The target was a protein from Flavobacteriales containing a barstar domain, a fold named for the inhibitor of the ribonuclease barnase.

Target sequence: MDFTNYRKDYLKITIDLRNVKTERAFLMKMQEMFQFPSYFWLNFNSLNDCMLSLDWIDERTIEIDFFHLEELKDTNNSLYIIVKESLTMYKDYWQKREDKQVTFNF

Its site was mostly helical. The target's L52, M89, Y93 and W94 lay among polar N45, N48, S53 and S86 and acidic D49, E85 and D92, with R97 and D99 in a loop.

The starting design was a 66-residue minibinder that could not be placed on the target with confidence.

Starting sequence: SPMDKVIRRKLDKLEWMMDEGLLKFAVGKFAGIEAAVEEHRAELSEEALELYREYERRYEAFVAAN

Predicted starting complex, target first:
């Protein structure tokens, strides 16, 4: 009985990017914080697959906060641009979806 | 099949990227779909393969236009 109707509907994920300076470090942080499924590879195409799916996460409302992203601008600008563009794409995608309420703050 | 569902969801994202004009994201997405279809072809229904071929045509037109 208790398995049928009792679910946590809200999940907050916080990604602190302080001292994250390489593409690999960023991708590993994302893998750790989101607990990506086994099909994740450490590259942005795989990251995009996961971030536009979120289907291993049961919660219908997901809030995702990124902290210290702007530090990358000075330390690794090419990574900053890729990350900023990727997060913007995810935010735009989920704003139009009704199946999950996913918000991105960065 | 479970793989049919995976491919259909990937094609959905590709379509969205193309509709939004996101060329470089769409290019990476299609490359990933192509690899997944090649690896799992025996697991895919004819319906899923036909859908993939339709999106391949749309993708090629999208790239040519952008």
């Amino acid at each position: 009985m208790d398995f049928t109707n009792y679910r946590k509907d809200y999940l907050k994920i916080t990604i602190d990017l302080r001292n994250v300076k390489t593409e690999r470090a960023f991708l590993m942080k994302m893998q750790e914080m989101f607990q990506f499924p086994s099909y994740f590879w450490l590259n942005f195409n795989s990251l995009n697959d996961c971030m536009l799916s979120l289907d291993w996460i049961d919660e219908r409302t997901i809030e995702i906060d990124f902290f210290h992203l702007e530090e990358l601008k000075d330390t690794n600008n090419s990574l900053y641009i890729i990350v900023k563009e990727s997060l913007t794409m995810y935010k735009d995608y989920w704003q139009k979806r009704e199946d999950k309420q996913v918000t991105f703050n960065f | 099949s479970p793989m049919d569902k995976v491919i259909r969801r990937k094609l959905d994202k590709l379509e969205w990227m193309m509709d939004e004009g996101l060329l470089k994201f769409a290019v990476g997405k299609f490359a990933g779909i192509e690899a997944a279809v090649e690896e799992h072809r025996a697991e895919l229904s004819e319906e899923a393969l036909e859908l993939y071929r339709e999106y391949e045509r749309r993708y090629e037109a999208f790239v040519a236009a952008n």

Structures and changes in binding alike came from computational prediction, and none was measured. Each mutant was made from, and compared with, the best design so far, called the incumbent.

## Mutant 1: F25Q

The mutation F25Q, in binder helix 2, decreased predicted affinity and was dropped. It traded an aromatic ring for a polar amide, but neither design had a reliable pose from which to read the cause.

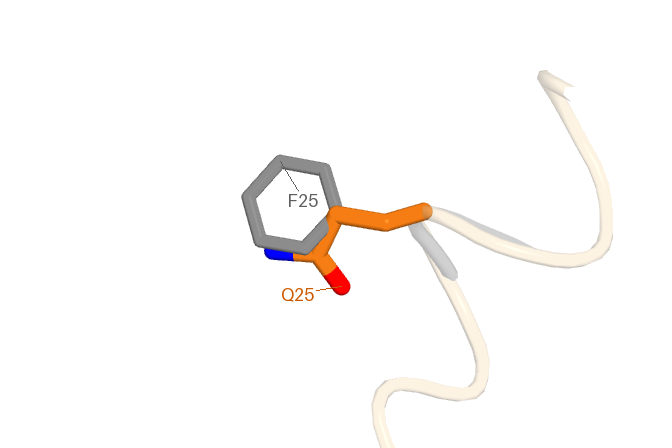
F25Q is shown with the old binder laid onto the new pose, the old side chain gray and the new orange; target residues, blue in other close-ups, are too distant to appear. Throughout, dashed lines are the polar contacts of just the one model drawn; a bond that most other predictions lack is treated as absent in the text.

## Mutant 2: K24Y and G28Q

With K24Y and G28Q in helix 2, the binder was predicted to bind worse, and neither was kept. A ring replaced a positive charge and glycine gave way to an amide, yet the binder's placement remained uncertain.

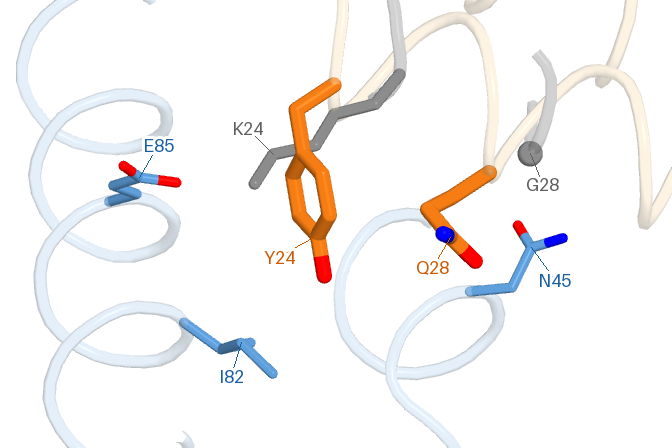
K24Y and G28Q are shown with target N45, I82 and E85.

## Mutant 3: K24N and G28L

K24N and G28L, a small amide and a branched hydrocarbon at the same positions, also weakened predicted binding. No dependable contacts emerged to explain this, and the starting design stayed.

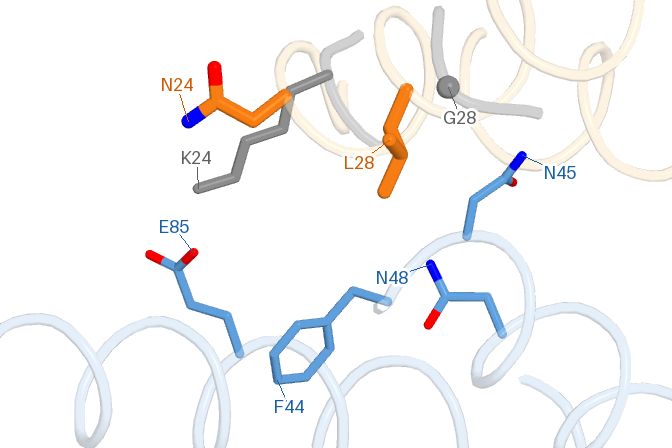
K24N and G28L appear with target F44, N45, N48 and E85.

## Mutant 4: K10I

K10I, in helix 1, lowered predicted affinity and was discarded. Exchanging a flexible cation for a hydrophobic side chain left the pose unresolved, and the reason with it.

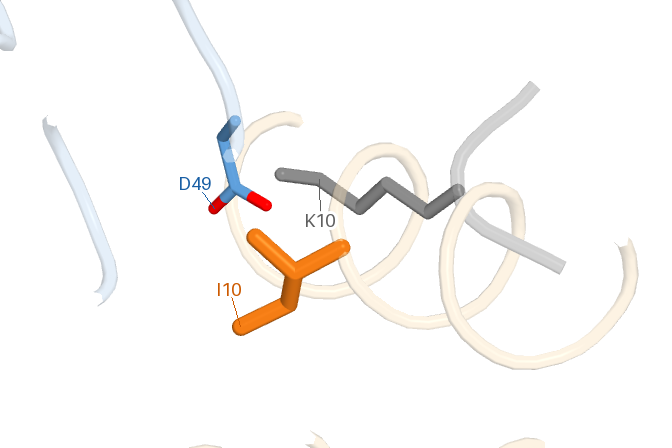
K10I is drawn beside target D49.

## Mutant 5: K10E

The K10E mutant was predicted to bind better and became the incumbent. The binder now had a credible pose, though it put E10 near the target's D49. Neighboring carboxylates should repel, so this contact did not explain the gain.

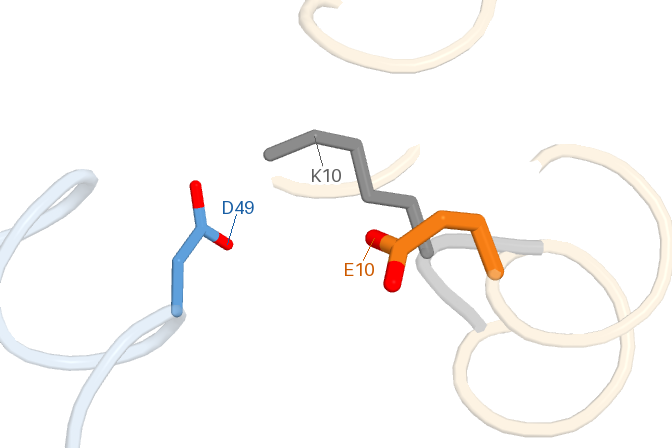
K10E is drawn beside target D49.

## Mutant 6: K13I and G28L

K13I in helix 1, together with G28L in helix 2, made predicted binding weaker, and both were rejected. Binder K13 had grazed target L52 and Y93, while G28 had brushed target N45. With hydrophobic side chains at both positions the pose became uncertain, and neither mutation could be blamed alone.

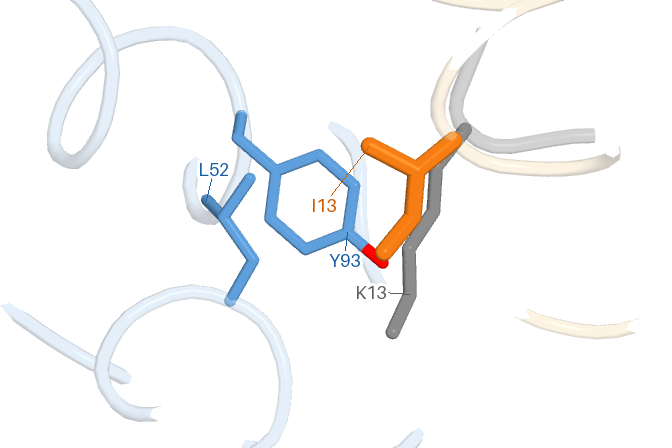
K13I is shown with target L52 and Y93.

## Mutant 7: K29F

K29F, in helix 2, increased predicted affinity and was carried forward. The lysine had formed a salt bridge with target D49, whereas the phenylalanine packed against that residue. Binder K13 now made its own salt bridge to D49 and hydrogen-bonded to the D49 backbone and to target S53. The ring probably added packing while another lysine took over the charge pairing.

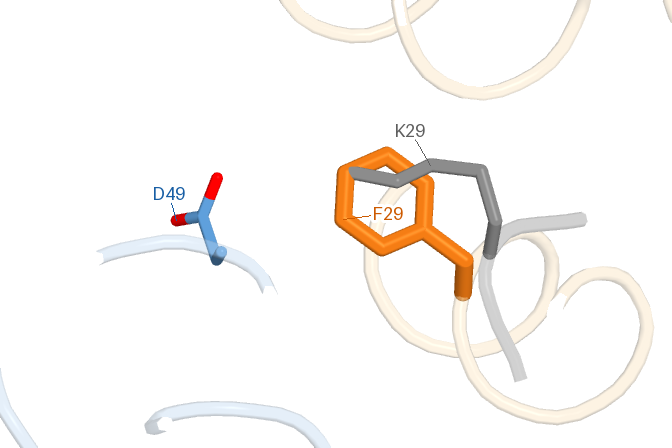
K29F appears next to target D49.

## Mutant 8: K13P

With K13P, predicted binding was far weaker, so the lysine stayed. Proline lay against target L52 and Y93 but lost the salt bridge and hydrogen bonds to D49 and S53. It may also have distorted helix 1, since it lacks a backbone amide hydrogen. New packing by binder R9, M17 and F29 did not compensate.

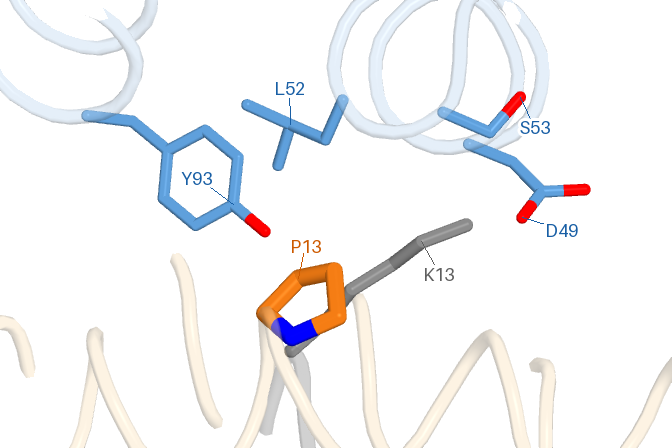
K13P is shown among target D49, L52, S53 and Y93.

## Mutant 9: W16V and F29Y

The mutant carrying W16V and F29Y was predicted to bind much worse and was set aside. W16, in helix 1, had rested on target M89, D92 and Y93, and F29 on target D49; afterwards no reliable pose remained. Valine covers much less surface than tryptophan, and tyrosine adds a hydroxyl to accommodate, so either could have been responsible.

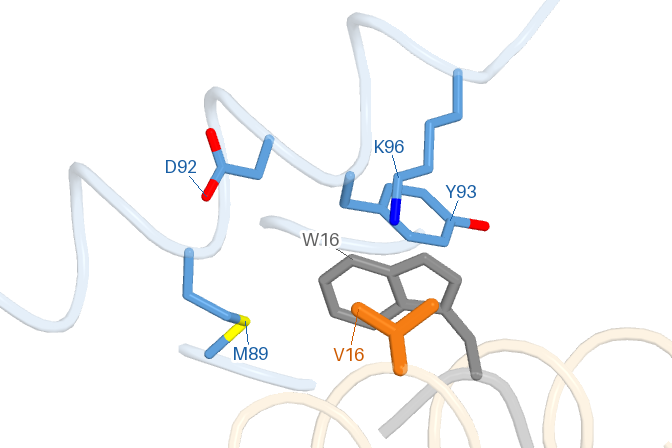
W16V is drawn with target M89, D92, Y93 and K96.

## Mutant 10: K5R and D12E

K5R and D12E, both in helix 1, strengthened predicted binding and were retained. Position 5 made no lasting target contact in either form, and position 12 kept its salt bridge to target R97. The longer glutamate may have reached more comfortably or better supported the helix, but the mutations were not tested separately.

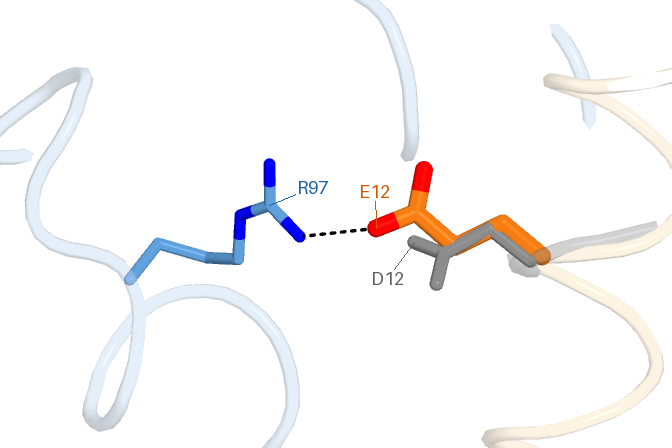
D12E appears beside target R97.

## Mutant 11: L22H and G28Q

After L22H in a binder loop and G28Q in helix 2, predicted affinity decreased, leaving the incumbent unchanged. Glancing contacts became closer packing, with H22 on target M89 and Q28 on target N45. These contacts did not explain the loss, although partly burying polar groups can cost more than it returns.

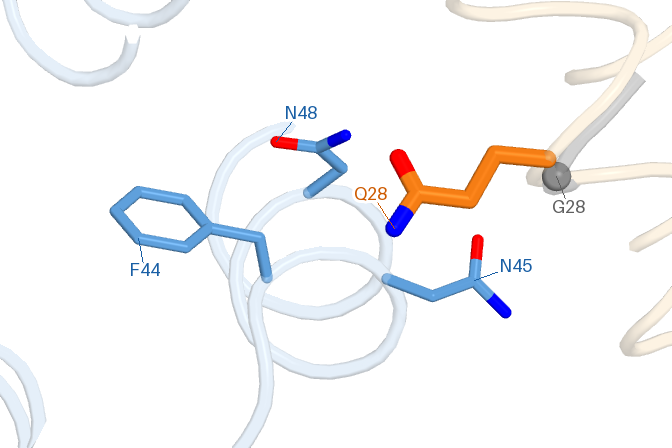
G28Q is shown with target F44, N45 and N48.

## Mutant 12: F25I

F25I sharply reduced predicted affinity and was not kept. The phenylalanine had lain across target E85, S86 and M89, and with isoleucine the binder could no longer be placed confidently. Both residues are hydrophobic, which suggested that the ring's size and flat shape mattered.

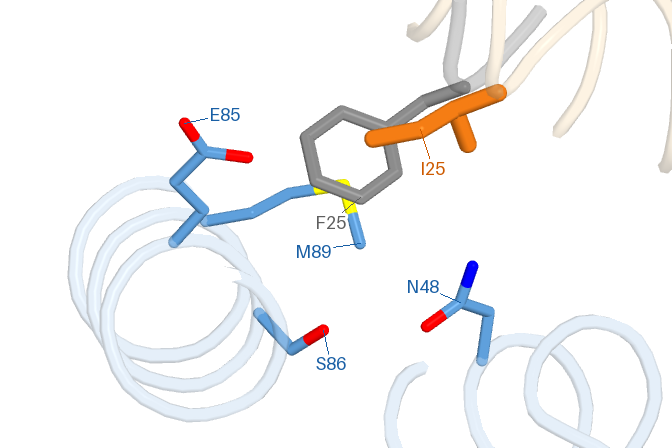
F25I is drawn with target N48, E85, S86 and M89.

## Mutant 13: M17L and I33V

Combining M17L in helix 1 with I33V in helix 2 gave stronger predicted binding and a new incumbent. Methionine had only skimmed target L52 and M89, whereas leucine packed against M89. Binder position 33 had no persistent target contact before or after. A snugger hydrophobic fit at 17 was plausible, although a contribution from I33V could not be excluded.

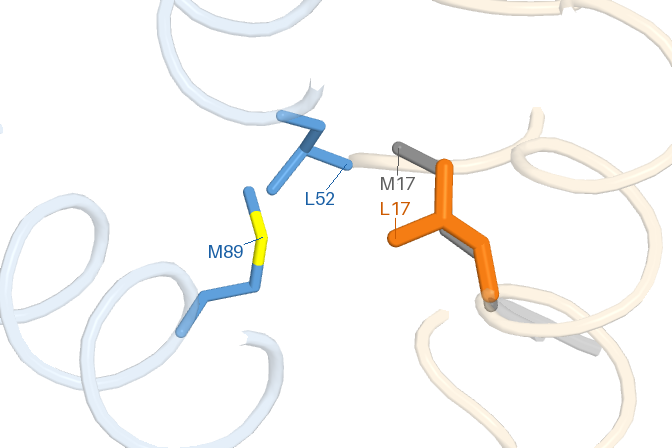
M17L appears with target L52 and M89.

## Mutant 14: G28M and F29Y

G28M and F29Y, adjacent in helix 2, made predicted binding much weaker and were discarded. The pose that had set G28 near target N45 and F29 against target D49 was no longer reliable. Every mutant that enlarged G28 or introduced Y29 had fared worse, but always with another mutation present, so crowding and an ill-suited hydroxyl both remained conjectures.

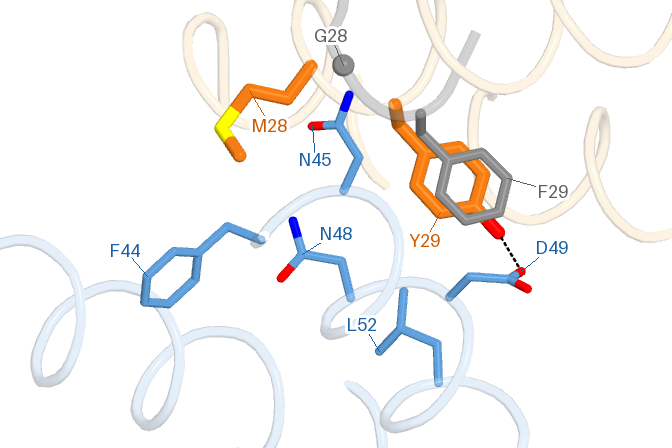
G28M and F29Y are shown with target F44, N45, N48, D49 and L52.

## Mutant 15: E10K and K13A

With E10K and K13A in helix 1, the binder was predicted to bind better, and both were adopted. The restored K10 turned a like-charge encounter with target D49 into a salt bridge. A13 gave up the lysine's polar bonds to target D49 and S53 and nestled against L52 and Y93. Elsewhere, binder R9 gained a salt bridge to target D99 and binder F29 reached target L52, while binder E20 lost its salt bridge to target K96.

Pairing with D49 had thus passed from binder position 29 to 13 and then to 10. Lysine at 10 had earlier fared worse than glutamate, when 13 and 29 were also lysines, so its value probably depended on its neighbors.

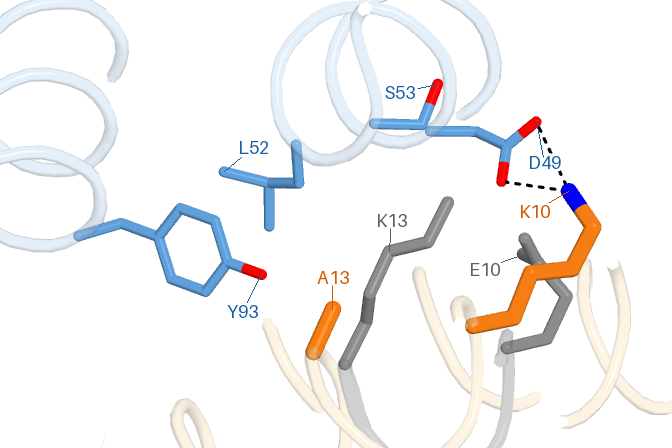
E10K and K13A are drawn with target D49, L52, S53 and Y93.

## Mutant 16: F29Q

F29Q caused a large decrease in predicted affinity and was rejected. The ring had covered target N48, D49 and L52, but glutamine made only faint contact with D49 and L52. Binder R9 also lost hydrogen bonds to target Y93 and the L52 backbone, suggesting that the ring on helix 2 helped seat helix 1 as well.

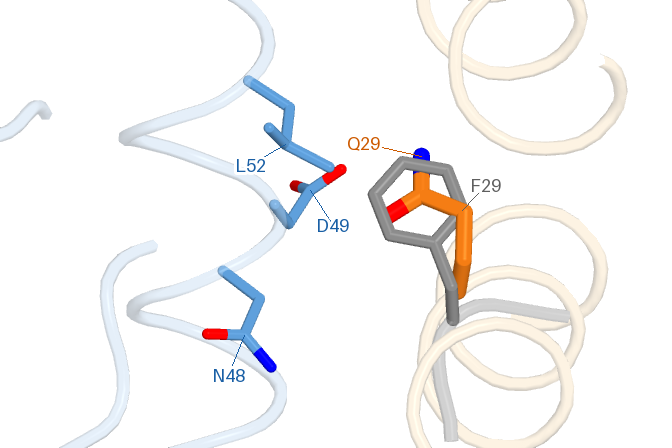
F29Q appears with target N48, D49 and L52.

## Mutant 17: R9K and L17A

R9K and L17A, both in helix 1, left predicted binding far weaker, and the incumbent stood. Lysine kept the salt bridge to target D99 but lost arginine's hydrogen bonds to target Y93 and the backbone of L52 and S53. Alanine at 17 fell short of target L52 and M89, where leucine had packed. Binder A13 also lost its packing against target Y93, though F29 gained target M89. Either the missing guanidinium group or the smaller hydrophobic surface could have accounted for the result.

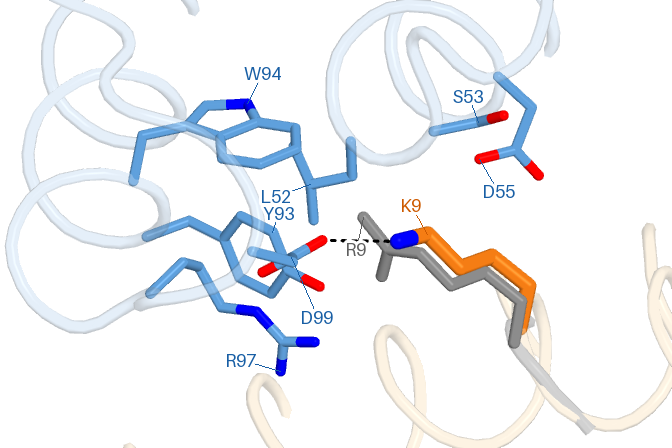
R9K is shown among target L52, S53, D55, Y93, W94, R97 and D99.

## Mutant 18: E12Q and F25N

The mutant with E12Q in helix 1 and F25N in helix 2 was predicted to bind far worse and was dropped. Neutral Q12 lost the salt bridge to target R97, merely brushing it and Y93. N25 kept contact with target M89 but no longer packed against E85 and S86. Binder R9 again lost hydrogen bonds to target L52 and Y93. Losing the charge and losing the ring may both have contributed.

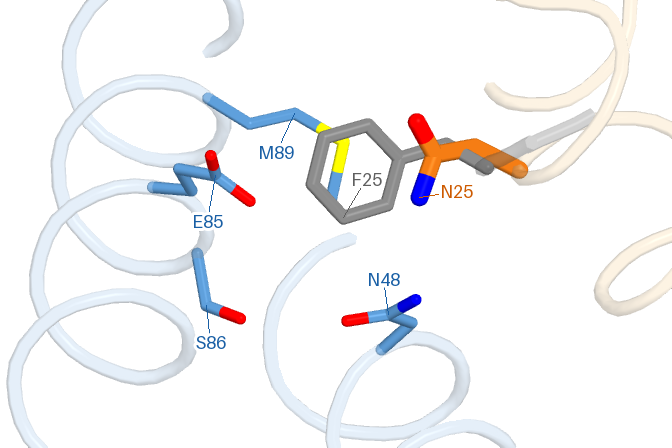
F25N is drawn with target N48, E85, S86 and M89.

## The resulting design

Mutant 15 was the best overall. It had a confidently modelled interface and was predicted to bind far better than the starting design, from which it differed by K5R, D12E, K13A, M17L, K29F and I33V.

Final sequence: SPMDRVIRRKLEALEWLMDEGLLKFAVGFFAGVEAAVEEHRAELSEEALELYREYERRYEAFVAAN

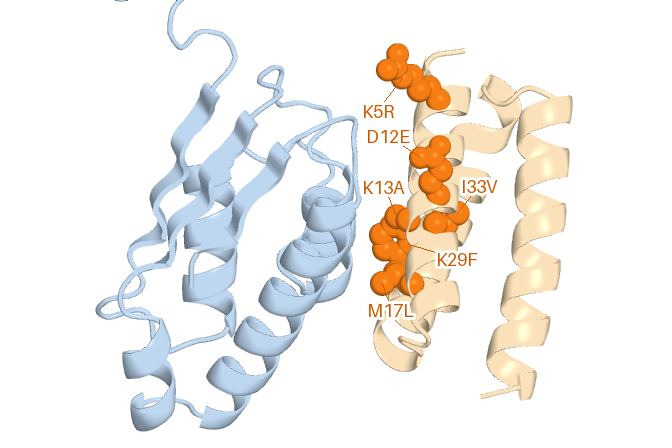
The final complex is shown with the target pale blue, the binder pale orange and side chains that differ from the start as orange spheres.

The predictions favored a hydrophobic binder face over the target's L52, M89 and Y93. Phenylalanines at binder positions 25 and 29 had the clearest support, from single mutations. A broad tryptophan at 16, leucine at 17 and a small alanine at 13 completed the face, on the evidence of their contacts and of paired mutations.

Around that face, the favored design matched charges: binder K10 with target D49, binder E12 with target R97, and binder R9 with target D99. The arginine also hydrogen-bonded to the target's backbone and Y93.

The predictions disfavored proline at binder position 13, isoleucine or an amide at 25, and glutamine at 29. Less conclusively, because the changes came in pairs, they argued against shrinking 16 or 17, lysine at 9, tyrosine at 29 and bulky replacements for glycine at 28.